The target is a putative ATP-dependent RNA helicase, possibly a single domain of it: MYLNIKIKEDFRTLKKDSEYKFDFAERNRYLMVGPNGCGKSTLINILRSYQCDNINDDPNGFEQDKLGYLNIRSLQAEAEIETDFEKLYFISSEFDDPLSLDNCATASALVKNGGFYLKNKSNGERQLQSLSKWIHENKADWNEKCLLVFDEVDKGFDLRYQVGLHNMLTNLPVMHGVKILAVSHTLIPMLLEDKVYAFKYRIMLSPSTYVALETGYSIKINDYNEREEV

The starting binder is a nanobody, numbered sequentially rather than by an antibody scheme: QVQLVESGGGLVQAGGSLRLSCAASGSIFRTNAMGWYRQAPGKQRELVAAIDIFGYPNYADSVKGRFTLSRDNAKNTVYLQMNSLKPEDTAVYYCNVNLSDDYWGQGTQVTVSS

All structures and binding outcomes here are computed predictions, with no affinity measurements behind them.

What does P57R, in the binder's CDR2, do to the starting design? Predicted affinity decreases sharply. Pro57 hydrogen-bonds through its backbone to the target's Lys139, whereas the arginine variant cannot be placed reliably. Proline's ring may hold the loop in shape for that bond, and a positive charge may be unwelcome near lysine. The starting design remains the template, the best so far and the base for the next round.

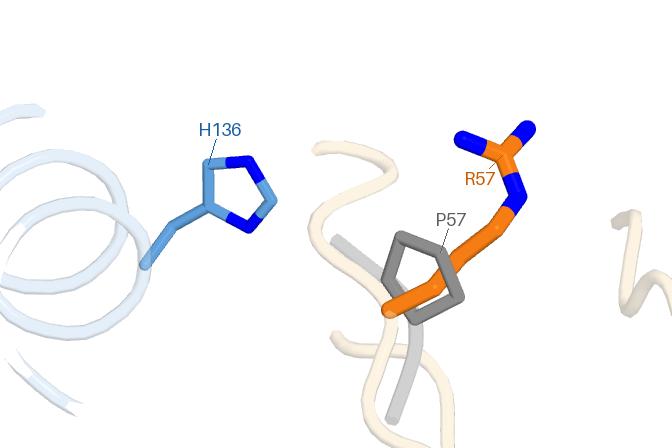
P57R near the target's His136, with the old side chain gray, the new one orange and target residues blue. Each close-up shows one of several predicted models, with close polar atoms joined by dashes; the discussion ignores those that don't recur across predictions.

How does T31S in CDR1 fare? It ranks about the same, and the template is unchanged. Thr31 rests against the target's Arg160 and makes a backbone hydrogen bond to Asn167, while serine, a methyl group smaller, only grazes Asn167. Threonine's contacts apparently contribute little.

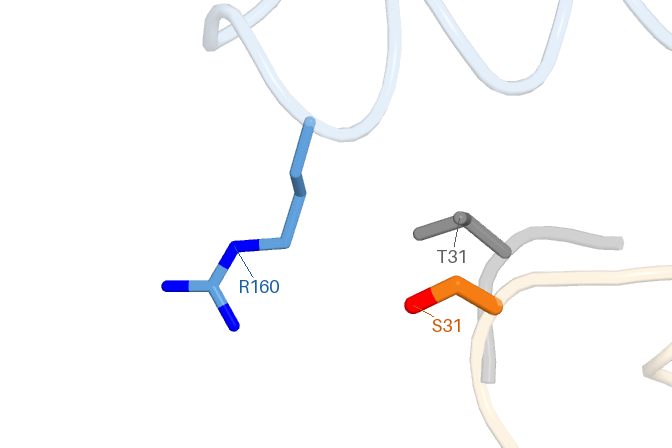
T31S beside the target's Arg160.

What follows from D52T in CDR2? The design ranks far worse, so Asp52 stays. Aspartate hydrogen-bonds to the target's Ser132, and with threonine no dependable binding mode emerges. Threonine can also form hydrogen bonds, which suggests that aspartate's particular reach or charge matters.

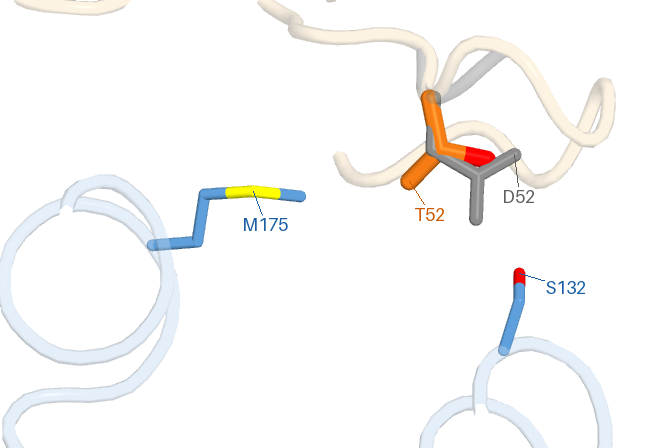
D52T laid onto the earlier design's pose, with the target's Ser132 and Met175.

What happens with T31Y + F54H, in CDR1 and CDR2? Predicted affinity decreases steeply, and neither substitution is kept. In the template, Thr31 meets the target's Arg160 and Asn167, and Phe54 lies across Leu128, Gln129 and Ser132. The variant's position is uncertain. Tyrosine might crowd its site, or the more polar histidine might cover that helical surface poorly, but this round cannot separate them.

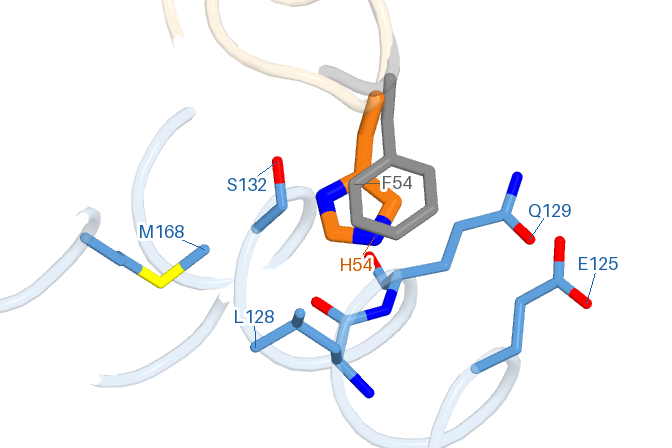
F54H laid onto the earlier design's pose, with the target's Glu125, Leu128, Gln129, Ser132 and Met168.

Where does N98L in CDR3 rank? It ranks far worse and is dropped. Asn98 sits against the target's Asn167 and hydrogen-bonds to both it and Asn171. Leucine is similar in size, but its side chain cannot form hydrogen bonds, and the modelled complex becomes unreliable. A hydrocarbon group probably suits this patch of amides badly.

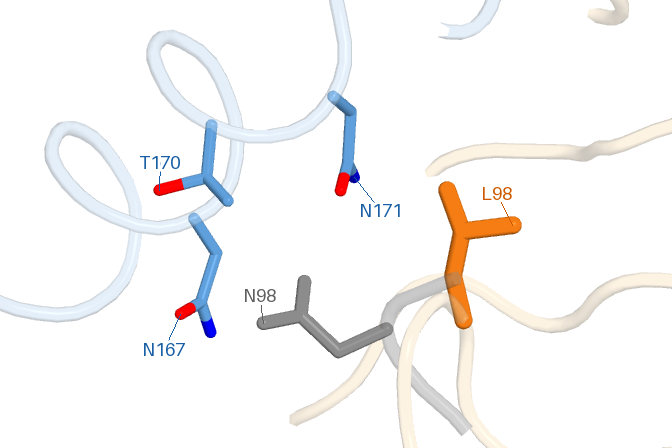
N98L with the target's Asn167, Thr170 and Asn171.

What is the effect of N32Y in CDR1? Predicted affinity increases, and this variant becomes the template. Asn32 hydrogen-bonds to the target's Asn167, whereas tyrosine leans against that same residue. The broad ring may bury enough surface to outweigh the lost bond.

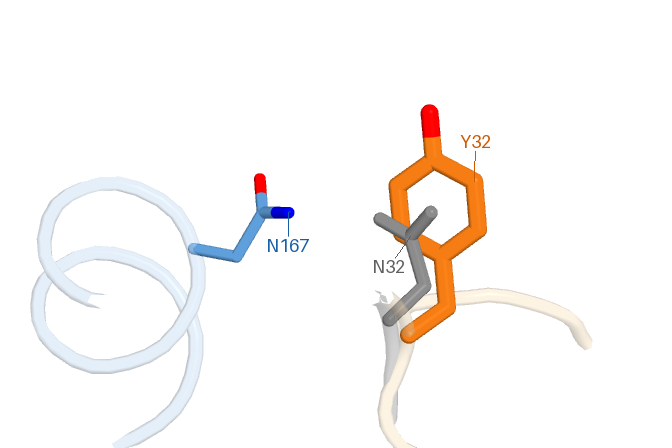
N32Y next to the target's Asn167.

How does A33S + N58S, in CDR1 and CDR2, compare? The ranking is essentially unchanged, and the template stands. Ala33 only brushes the target's Asn171, while serine's hydroxyl hydrogen-bonds to it. Ser58 retains the hydrogen bond that Asn58 makes to the target's Lys139 but gives up its packing against Lys139, Met175 and His176. A gain and a loss may cancel, or both may be minor.

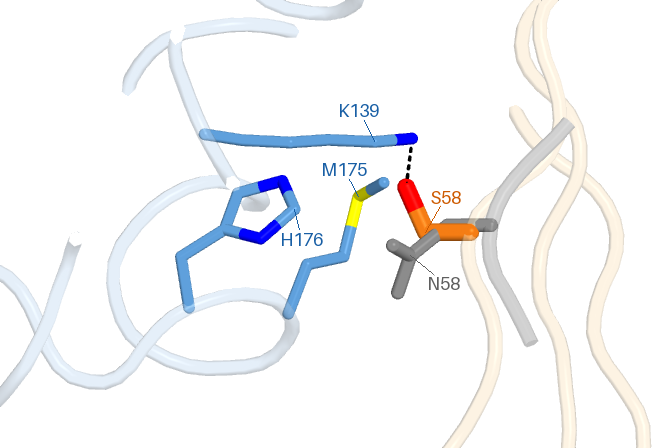
N58S with the target's Lys139, Met175 and His176.

What comes of Y32W + D102Q, in CDR1 and CDR3? The pair ranks better, and both substitutions enter the template. Where Tyr32 meets the target's Asn167, the larger tryptophan also covers Arg160, Tyr161 and Gly164. Glycine has no side chain, which plausibly leaves room for a flat ring against the helix. Asp102 has no lasting contact, and Gln102 just reaches the target's Glu226, so removing the negative charge might ease repulsion.

Elsewhere, the binder's framework residue Leu47 settles against the target's Met175, and the binder's Asn98 now bonds to Asn167 through its backbone instead of its side chain. Neither substitution can be credited alone.

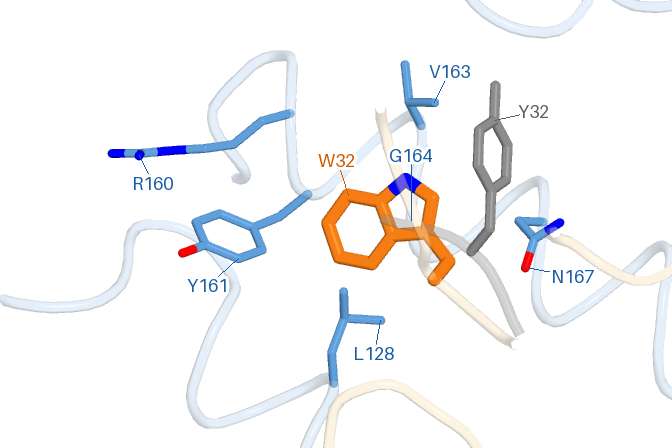
Y32W with the target's Leu128, Arg160, Tyr161, Val163, Gly164 and Asn167.

How does the template respond to P57R + L99M, in CDR2 and CDR3? It ranks far worse with them, so both are discarded. Pro57 supplies its backbone bond to the target's Lys139, and Leu99 nestles against Asn171 and Met175, but the variant yields no trustworthy arrangement. P57R alone was very damaging in the starting design and could account for this result, leaving methionine's effect unknown.

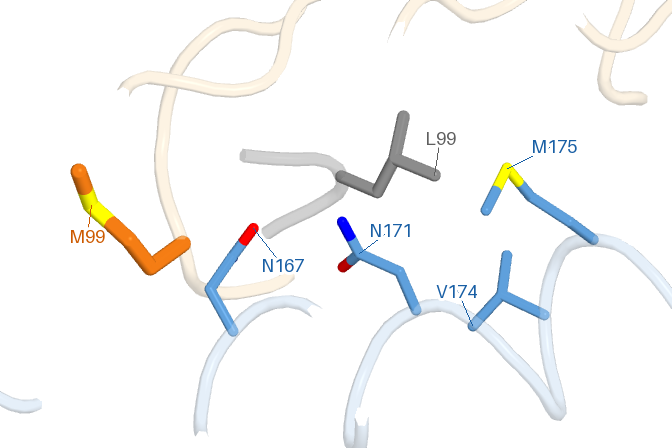
L99M laid onto the earlier design's pose, with the target's Asn167, Asn171, Val174 and Met175.

What does L99Y in CDR3 do? Predicted affinity decreases, and Leu99 is retained. Tyrosine touches the target's Asn171 and Met175 just as leucine does, and the binder's Asn58 even gains a hydrogen bond to the target's His176. These contacts do not explain the decline, though a rigid ring may fit less comfortably than a compact aliphatic chain.

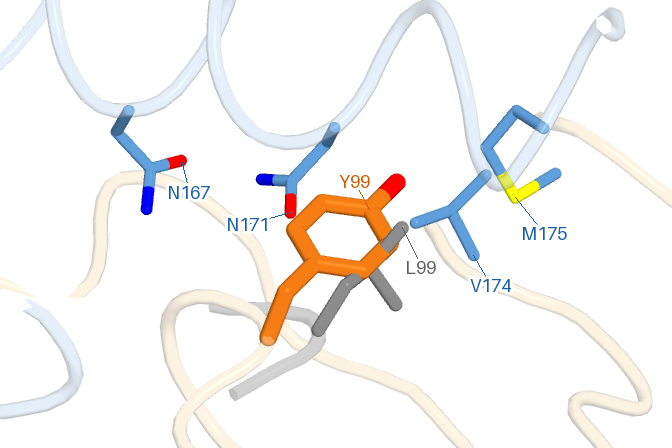
L99Y with the target's Asn167, Asn171, Val174 and Met175.

What about W32N + Y56F, in CDR1 and CDR2? There is a large decrease in predicted affinity, and the template stays as it is. Trp32 spans the target's Arg160, Tyr161, Gly164 and Asn167, and Tyr56 lies along Ser132, Lys133 and His136. The variant has no well-defined placement. Returning to asparagine presumably sacrifices aromatic coverage, but the starting design held its position with Asn32, so losing the hydroxyl of Tyr56 may also matter.

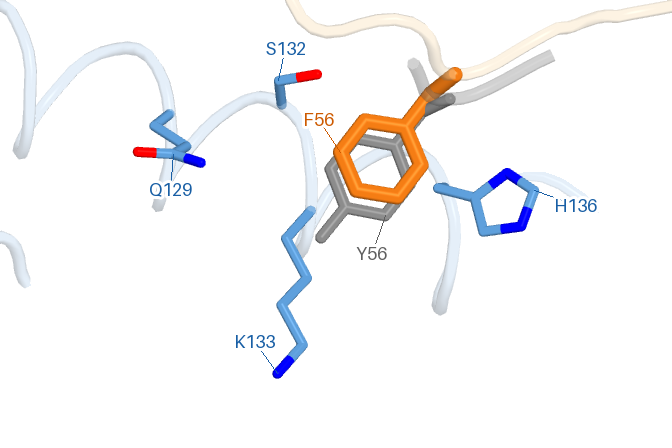
Y56F with the target's Gln129, Ser132, Lys133 and His136.

How does I53Y in CDR2 turn out? It ranks better and is carried forward as the template. Neither isoleucine nor tyrosine makes a sustained contact with the target here, and the differences appear in the binder's CDR1. Phe29 now rests on the target's Arg160 and Tyr161, Arg30 forms a salt bridge with Glu125, and Trp32 leaves Arg160. The benefit seems indirect, perhaps because the tyrosine repositions the neighboring loop.

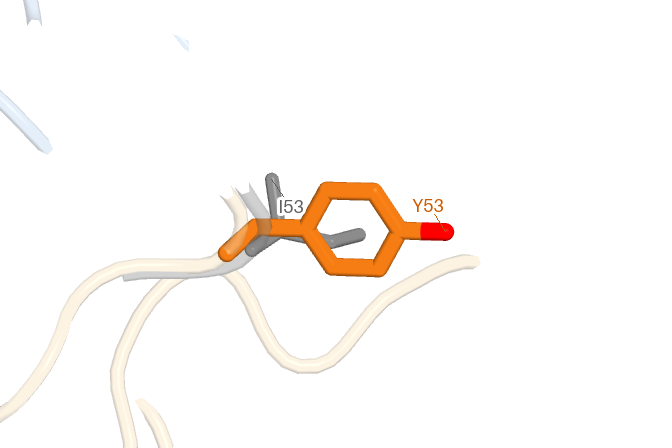
I53Y, with no target residue close enough to be drawn.

What results from D52V + Y56F, both in CDR2? The design ranks far worse, and neither is adopted. Valine cannot reproduce the hydrogen bond from Asp52 to the target's Ser132, and phenylalanine removes the hydroxyl from the ring lying along Ser132, Lys133 and His136. The model cannot settle on a binding mode. Given the result of D52T, losing aspartate may be enough, and Y56F is never tested alone.

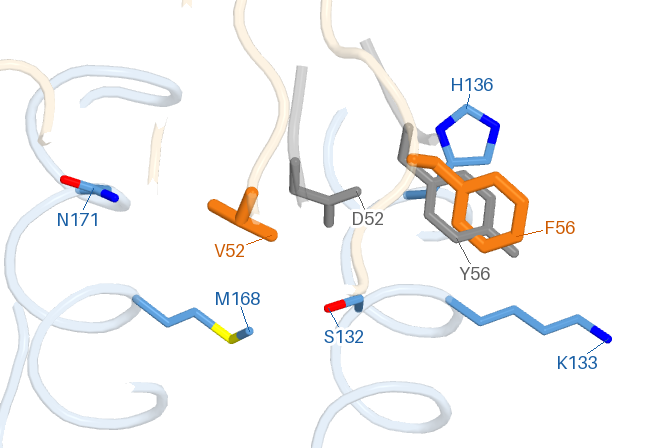
D52V + Y56F with the target's Ser132, Lys133, His136, Met168 and Asn171.

What does N58G in CDR2 bring? Predicted affinity decreases greatly, so Asn58 remains. Asparagine hydrogen-bonds to the target's Lys139 and touches His176, while glycine only skims Lys139. The binder's Ala50 gains contact with the target's Met175, but the salt bridge from Arg30 to Glu125 disappears. Serine kept the Lys139 bond and was tolerated alongside A33S, so losing that bond is a plausible cause, as is glycine's flexibility.

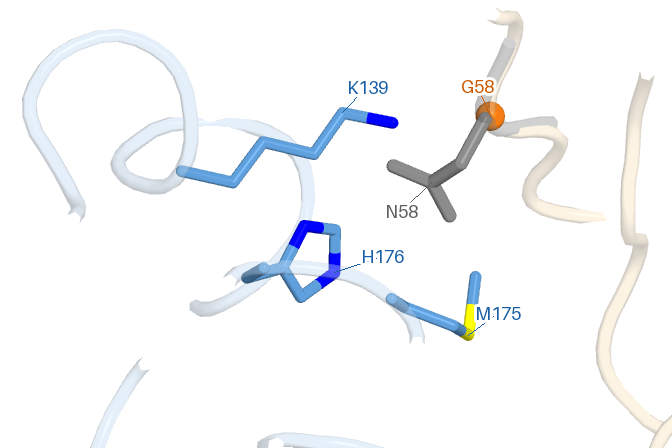
N58G with the target's Lys139, Met175 and His176.

The best design overall carries N32W + I53Y + D102Q, ranks far better than the start and has a confidently predicted interface: QVQLVESGGGLVQAGGSLRLSCAASGSIFRTWAMGWYRQAPGKQRELVAAIDYFGYPNYADSVKGRFTLSRDNAKNTVYLQMNSLKPEDTAVYYCNVNLSDQYWGQGTQVTVSS

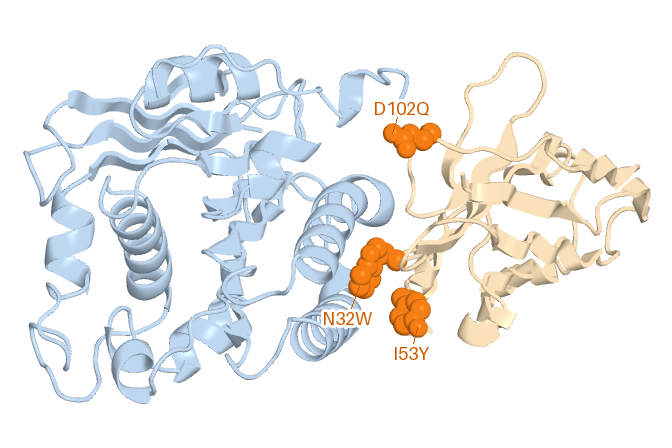
The final complex, with the target pale blue, the binder pale orange and side chains that differ from the start as orange spheres.

On this largely helical site, the predictions favor aromatic coverage supported by well-placed polar groups. In CDR1, they favor a large ring at position 32, where tryptophan covers the target's Leu128, Tyr161, Gly164 and Asn167. The binder's Phe29 adds packing against Arg160 and Tyr161, and its positive Arg30 pairs with Glu125, both apparently helped by Tyr53.

In CDR2, the favored residues are Asp52 for the target's Ser132, and Pro57 and a hydrogen-bonding side chain at 58 for Lys139. The aromatic Phe54 and Tyr56 line the helix from Leu128 to His136, although neither is changed in isolation. In CDR3, polar Asn98 suits the target's Asn167, and aliphatic Leu99 joins the framework's Leu47 against Met175. The binder's Gln102 rests against the target's Tyr224, with its own contribution unresolved.

The predictions argue against threonine at binder position 52, arginine at 57, glycine at 58 and leucine at 98, and less strongly against tyrosine at 99. Valine at 52, T31Y + F54H and Y56F also warrant caution, though they are seen only in combinations.